Tuning a nanobody against an Ideonella cupin

An aspartate on one strand of a cupin domain-containing protein from Ideonella sp. makes a striking landing site: the starting nanobody lays its CDR2 loop alongside it, backbone to backbone. Every structure and binding outcome here comes from computation, and none has been measured.

Target sequence: MSQATPAVIRFDPAPAAAPEIDHPRPERREVGDPERRTWVLYDNAAEGLATGIWECDPGQWKIEFGPREHEYFIVLDGLCRVHDAAGRVESFGPGQAVFLPPNFKGSFEVVERMRKHFVIVER

Starting nanobody: EVQLVESGGGLVQAGGSLRLSCVASGITSKLLYMAWYRQPPGNERDWVATIMVNSTAYADSVKGRFTVSRDNAKNTLYLQMNSLEPEDTATYYCWDRFFQIWGQGTLVTVSS

Folding the sequences together gives this model.
Amino acid sequence: MSQATPAVIRFDPAPAAAPEIDHPRPERREVGDPERRTWVLYDNAAEGLATGIWECDPGQWKIEFGPREHEYFIVLDGLCRVHDAAGRVESFGPGQAVFLPPNFKGSFEVVERMRKHFVIVER
Amino acid sequence: EVQLVESGGGLVQAGGSLRLSCVASGITSKLLYMAWYRQPPGNERDWVATIMVNSTAYADSVKGRFTVSRDNAKNTLYLQMNSLEPEDTATYYCWDRFFQIWGQGTLVTVSS
Repeated sequence: MSQATPAVIRFDPAPAAAPEIDHPRPERREVGDPERRTWVLYDNAAEGLATGIWECDPGQWKIEFGPREHEYFIVLDGLCRVHDAAGRVESFGPGQAVFLPPNFKGSFEVVERMRKHFVIVER
Repeated sequence: EVQLVESGGGLVQAGGSLRLSCVASGITSKLLYMAWYRQPPGNERDWVATIMVNSTAYADSVKGRFTVSRDNAKNTLYLQMNSLEPEDTATYYCWDRFFQIWGQGTLVTVSS
């Protein structure tokens, strides 16, 4: 059995595989009960890394990052807002990128049904 | 309601084995990114093992002795712990990254 050569992984706009579907936990919900759709396209548990495509219907829920959690994402479609613990709000639309740092506490708001490409790292 | 419930902890002699379970209730989706952490008495919570869709990883202190696995049909995460040492004494927690939820913990005590 030969060792396969590493290949790039395309982030296809129309993934063939079905996504995993979930919703924010009831105790964290602030607005609505949005469906979230996740395609994990690559992961490496040794590096604490996962990346893929995520979609979400409009809604808002509390988020809390641990001391080793990092997320980068870029918005491909739709509109989101990130609310921090001090009440500051930042909006992000297509082509805009976001870094959520360790220990971040706040809320994630999906204003218009959105899609993002994400990379999360927990080390 | 969505919750994670650990079980399988207890008192065991050094060199022994335990298998911890973490049952995800109120969830019908596959679990994509799960981890085990432990909190030794009087210390901070430490990472033990991670299981993702296509990969697993372990802290250096448990490599070769602990194995993480998942049974998606039962929505259950397992931690098989072999060759236990007194330093493994801790409350063990499971964590789901995407639901951002911790279990209540299960205590493991390893006597010398």

Numbering is sequential along each chain, with no antibody scheme. The aspartate is target D43, held by binder V53, N54 and S55. CDR1 reaches from target E20 to E122, while CDR3 lies along the target loop around R25. Swaps are always in the binder, and each variant is built on and compared with the running best.

Do N54R and T56A together make a weaker binder? In CDR2, N54 makes a backbone hydrogen bond to target D43, and T56 only grazes target A45 and A46.

Result: Yes, weaker by prediction. The model cannot place this variant with confidence, so there are no contacts to explain the loss or separate the swaps.

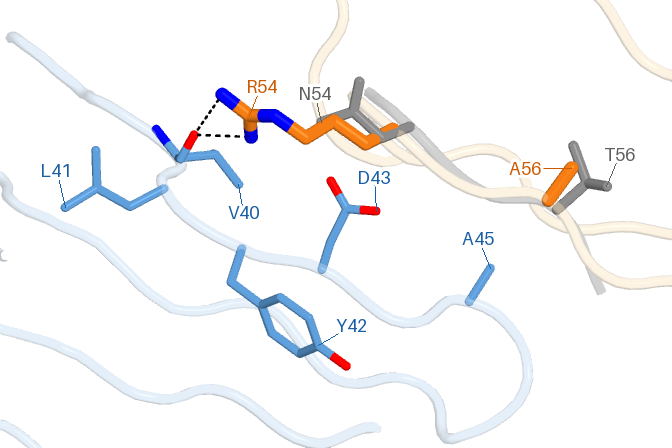
N54R and T56A near target V40 to D43 and A45, with old side chains gray, new ones orange and target residues blue. Only one of the repeated predictions is pictured each time, with dashes for its possible hydrogen bonds; a bond that most other predictions lack is treated as absent in the text.

Does K30S make the binder less sticky? K30, in CDR1, rests against target E20 and hydrogen-bonds to it through its backbone.

Result: Yes, less sticky in the model, again with no reliable pose. Serine may be too short to replace a long, positive side chain beside a glutamate.

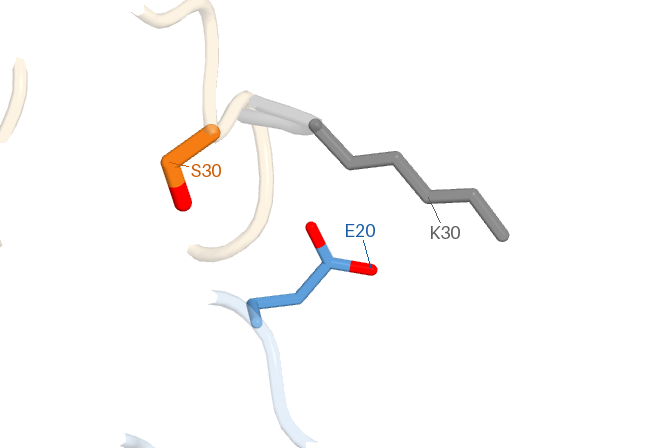
K30S beside target E20, with the variant laid onto the earlier design's pose.

What do N54Y and F99Q do to target engagement? N54 offers only its backbone bond to target D43. F99, in CDR3, leans on target D22 and makes a backbone bond to target R25.

Result: Stronger predicted engagement, and this pair becomes the running best. Both backbone bonds survive. Y54 spreads along the target strand from V40 to D43 and hydrogen-bonds to the V40 backbone, while Q99 bonds to target D22 and the H23 backbone. A ring plausibly suits the strand and an amide the polar loop, though either swap could carry the gain.

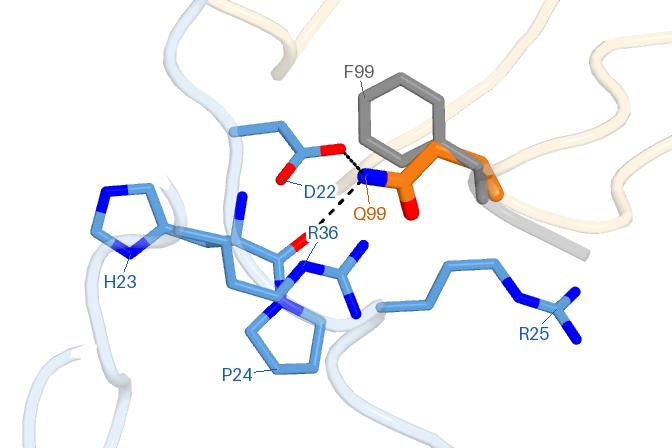
F99Q among target D22, H23, P24, R25 and R36.

What would you anticipate from Y54N with Q99M? Y54 covers target V40 to D43, and Q99 bonds to target D22, H23 and R25.

Result: A predicted decline. N54 gives up the packing along the strand, and M99 touches D22 but cannot replace the amide's hydrogen bonds. Both sites lose something, so the cause stays shared.

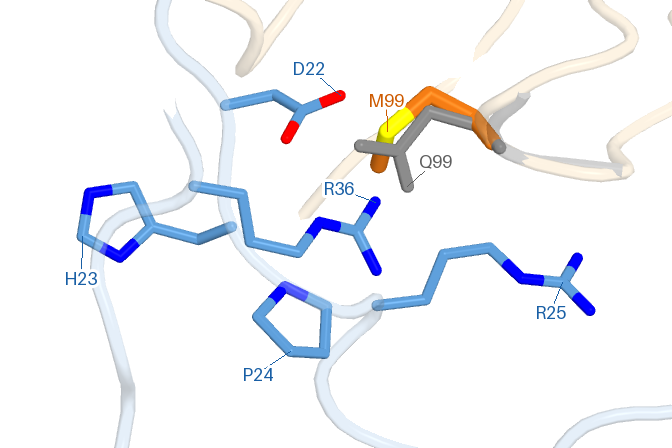
Q99M near target D22, H23 and R25.

Does Y54F alone weaken binding? It removes the hydroxyl from the ring that lies on target V40 to D43 and bonds to the V40 backbone.

Result: Not weaker, just about equivalent in the prediction, so Y54 stays. F54 loses the bond to V40 but packs on the same residues, suggesting that the ring matters more than the hydroxyl.

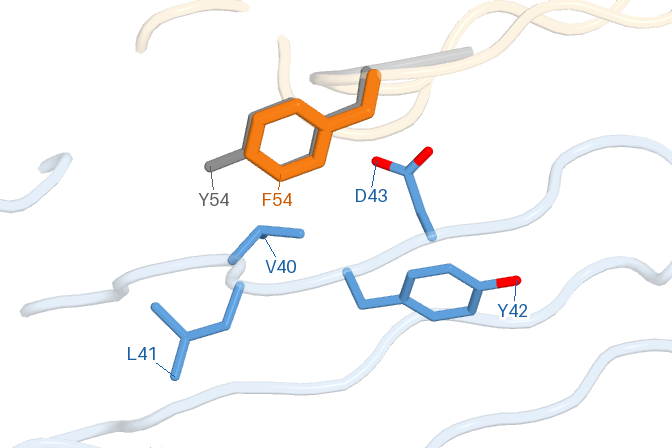
Y54F along target V40, L41, Y42 and D43.

Is the binder less sticky with T56K and A57G? At the end of CDR2, T56 skims target A45, and A57 sits against target A45 and A46.

Result: No, it is predicted to be stickier, and both swaps are carried forward. K56 and G57 hardly touch those alanines. Elsewhere, binder Y37 gains a hydrogen bond to target E122 as binder R97 loses a salt bridge to it. Glycine may let the loop settle more comfortably, but the lysine could contribute too.

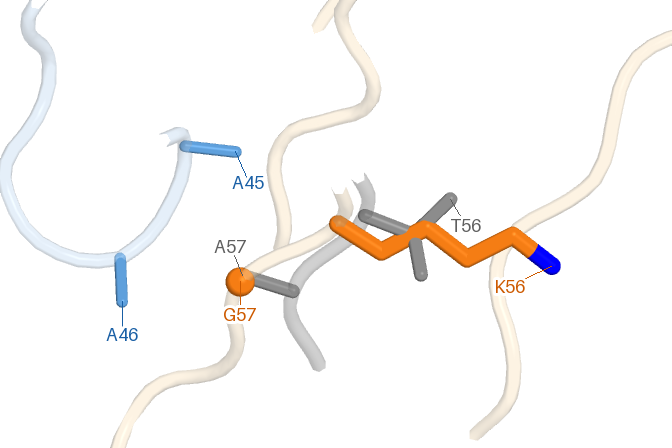
T56K and A57G beside target A45 and A46.

How does engagement respond to Y33L with T50I? Y33, in CDR1, packs against target I120 and hydrogen-bonds to target E122. T50, in CDR2, touches target A45.

Result: Weaker computed engagement. L33 keeps I120 and reaches target A50 but loses the E122 bond, and I50 still touches A45. Binder F98 also shifts from target I120 to T38. Losing the ring at 33 may hurt, although T50I cannot be cleared.

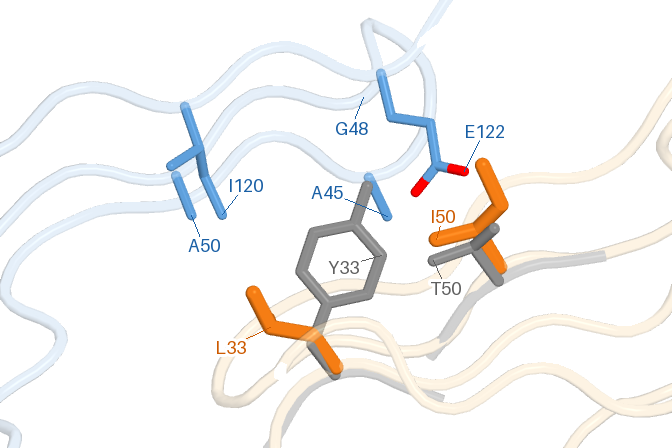
Y33L and T50I among target A45, G48, A50, I120 and E122.

What would you expect of Y54W with Q99L? Y54 lies along target V40 to D43, while Q99 hydrogen-bonds to target D22, H23 and R25.

Result: A decline in the model. W54 keeps its hydrogen bonds but no longer packs on V40 or L41, and L99 retains only the backbone bond to R25. The larger ring may fit poorly, or the loop may miss its polar partner.

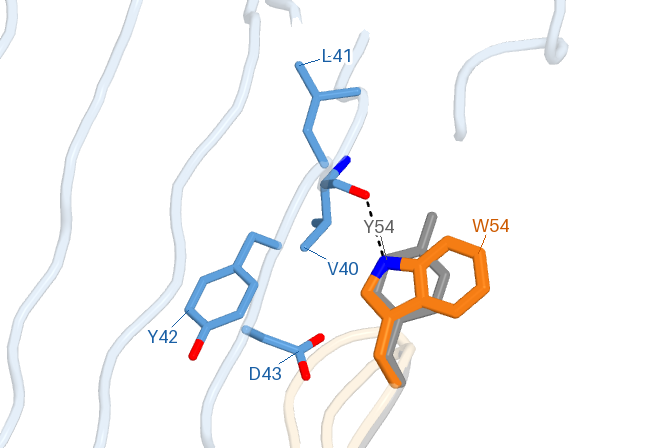
Y54W along target V40 to D43.

Does L31I make a weaker binder? L31 sits in CDR1 and has no lasting contact with the target.

Result: Not weaker but stronger, by prediction, and I31 joins the running best. It has no steady contact either, though binder V2 now rests on target R25. The contacts do not really explain the gain, which might come from a subtle change in loop shape.

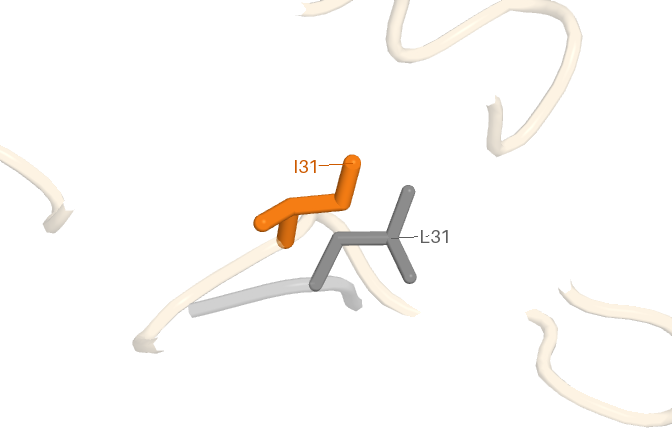
L31I, with no target residue close enough to be drawn.

Do Y54W and S55G leave the binder less sticky? Y54 packs on target V40, L41 and D43. S55 bonds to target D43 through both backbone and side chain, and also to the target A45 backbone.

Result: Yes, far less sticky in the prediction. W54 loses V40 and L41, packing on target Y42 and D43, and G55 keeps only its backbone bond. The fall is larger than with the earlier tryptophan variant, which hints that the serine matters, without isolating it.

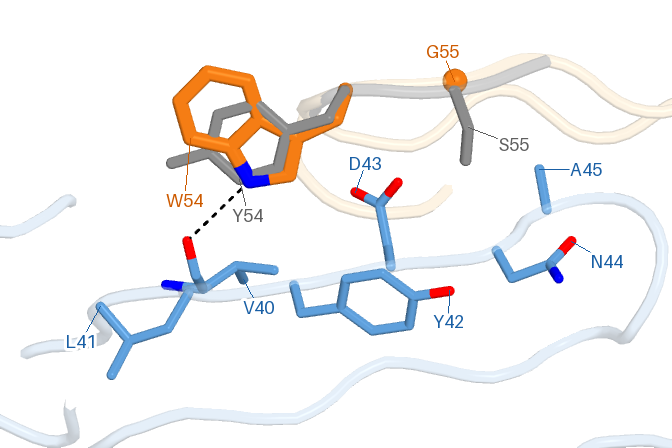
Y54W and S55G along target V40 to A45.

What does G57W mean for engagement? G57 only brushes A45 and A46, in a short target helix.

Result: Much weaker predicted engagement. W57 does pack on both alanines, so extra contact is no guarantee of improvement. The bulky ring probably crowds the helix or strains a loop that prefers glycine.

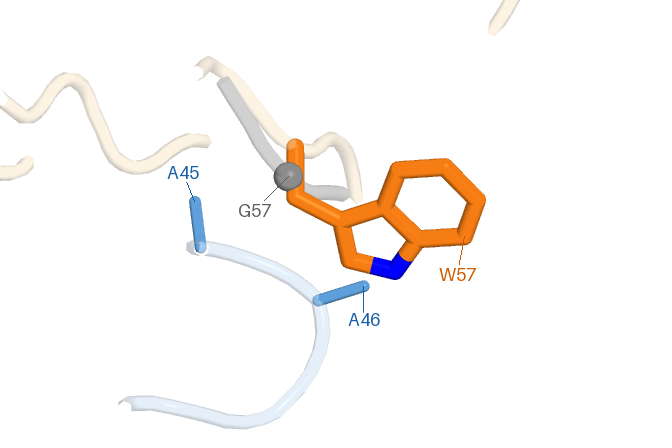
G57W beside target A45 and A46.

What outcome would you anticipate for L32F with Y33M? In CDR1, L32 packs against target E20 and T38, while Y33 holds target I120 and E122.

Result: A computed decline. F32 trades T38 for target V40, M33 lets go of I120 and E122, and binder K30 loses its hold on E20. The pair seems to unseat CDR1, though neither swap can be singled out.

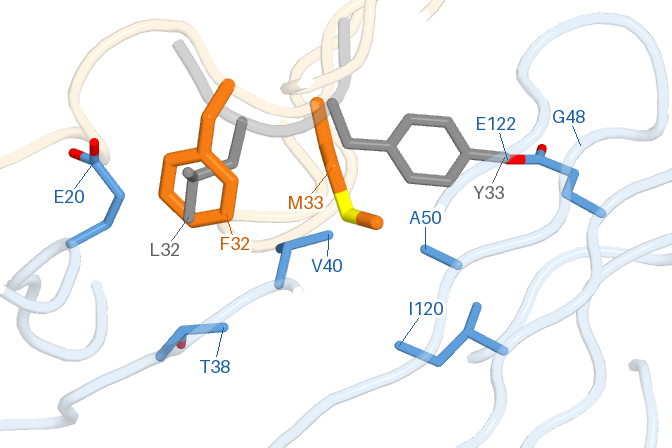
L32F and Y33M among target E20, T38, V40, I120 and E122.

Does Y33F alone weaken binding? Y33 sets its ring on target I120 and its hydroxyl toward target E122.

Result: No, the prediction is roughly equivalent, and Y33 stays. F33 packs on target G48 and I120, and binder W95 now touches E122. The hydrogen bond looks dispensable, which makes the missing ring a likelier suspect in the leucine and methionine variants.

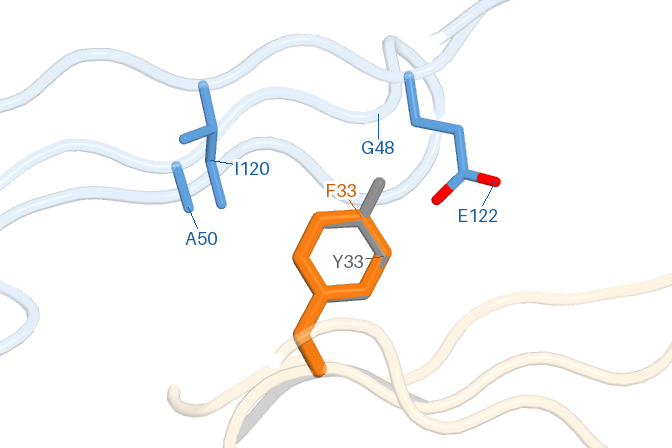
Y33F near target G48, A50, I120 and E122.

Is the binder less sticky with F98I? F98, in CDR3, rests on target T38 and I120 and makes a backbone bond to target R36.

Result: No, about equally sticky in the model, and F98 is retained. I98 only grazes target D22 and R36, and binder Q99 loses its bond to D22. The contacts do not explain why so much can go at so little cost.

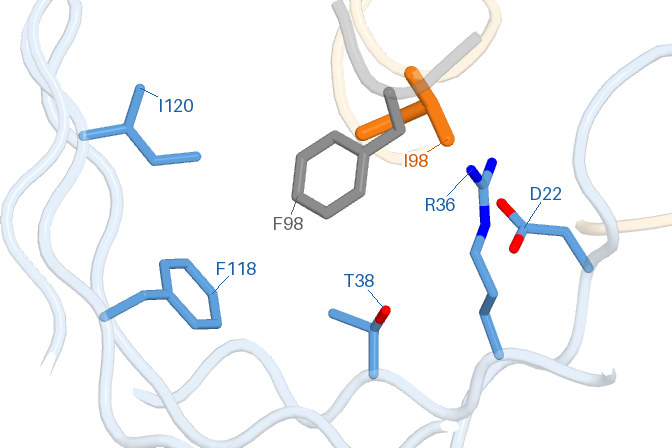
F98I among target D22, R36, T38, F118 and I120.

How does S29R affect engagement? S29, in CDR1, is just within reach of target E20, I21 and D22.

Result: Stronger predicted engagement, making this the running best. R29 lies along that stretch and forms a salt bridge with D22, while binder Q99 gives up its own bond to D22. A long, positive side chain likely suits this acidic strand.

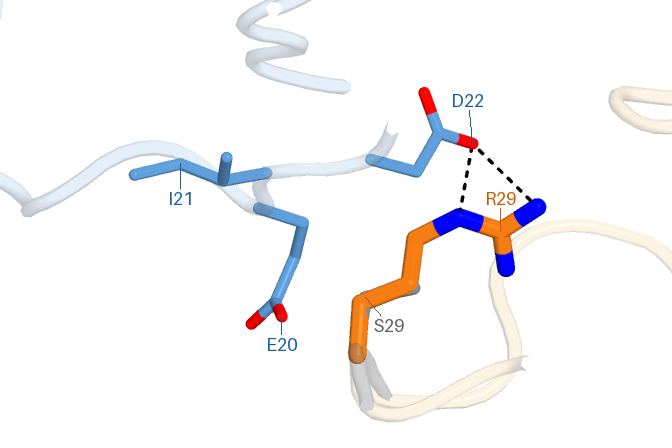
S29R beside target E20, I21 and D22.

What would you expect from G57A with Q99E? G57 skims target A45 and A46, and Q99 hydrogen-bonds to the backbone of target H23 and R25.

Result: A steep predicted decline. A57 packs on the alanines again. E99 gains a salt bridge with target R36, but loses the H23 bond and puts negative charge near target D22, and binder F98 loses its backbone bond to R36. Repulsion, the loss of glycine or both could be responsible.

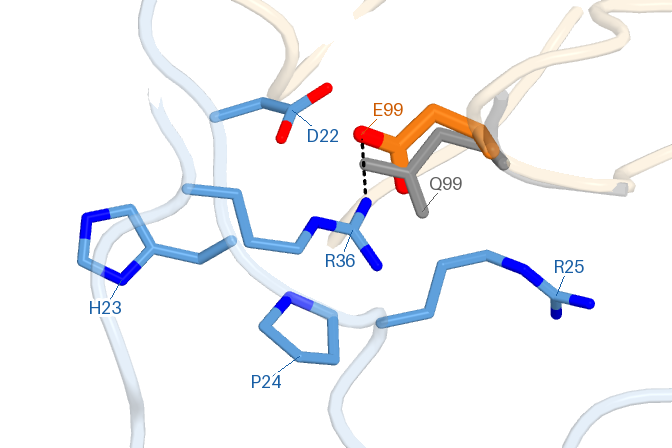
Q99E among target D22, H23, R25 and R36.

Does G57R make a weaker binder? G57 leaves the space beside target A45 and A46 nearly empty.

Result: Yes, far weaker by prediction. R57 packs on both and bonds to the A45 backbone, but binder T50 loses A45 and binder Y37 loses target E122. As with tryptophan, a large side chain here seems to cost more than its contacts return.

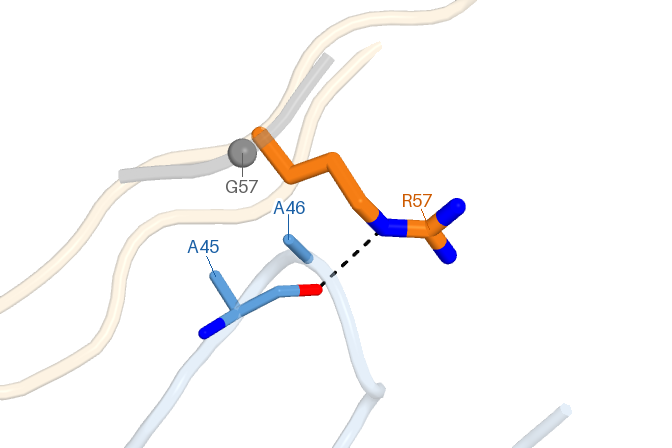
G57R beside target A45 and A46.

The overall best design carries S29R, L31I, N54Y, T56K, A57G and F99Q. It is predicted to bind far better than the start, with a confidently modelled interface.

Final nanobody: EVQLVESGGGLVQAGGSLRLSCVASGITRKILYMAWYRQPPGNERDWVATIMVYSKGYADSVKGRFTVSRDNAKNTLYLQMNSLEPEDTATYYCWDRFQQIWGQGTLVTVSS

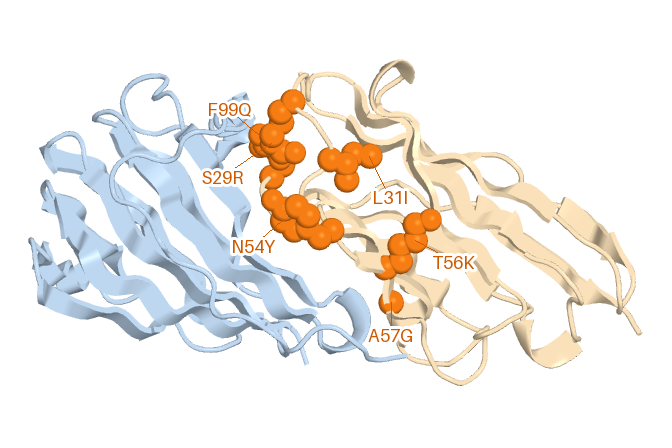
The whole final complex, with the target pale blue, the binder pale orange and side chains that differ from the start as orange spheres.

So what does this target want? Along its V40 to D43 strand, the predictions favor backbone pairing with binder positions 53 to 55, tyrosine or phenylalanine at 54, and serine kept at 55. Beside target A45 and A46, they favor glycine at 57, which arrived together with lysine at 56. The acidic stretch from target E20 to D22 suits long, positive side chains, R29 and K30, with isoleucine preferred at 31 for unclear reasons. Target I120 appears to want an aromatic ring at 33, hydroxyl optional, and the target's H23 to R25 loop a neutral, polar glutamine at 99. Position 98 tolerates isoleucine.

The predictions most clearly disfavor bulk at 57, followed by serine at 30. Tryptophan or arginine at 54, a non-aromatic residue at 33, and glutamate, leucine or methionine at 99 also look best avoided, though each was tried only alongside another swap.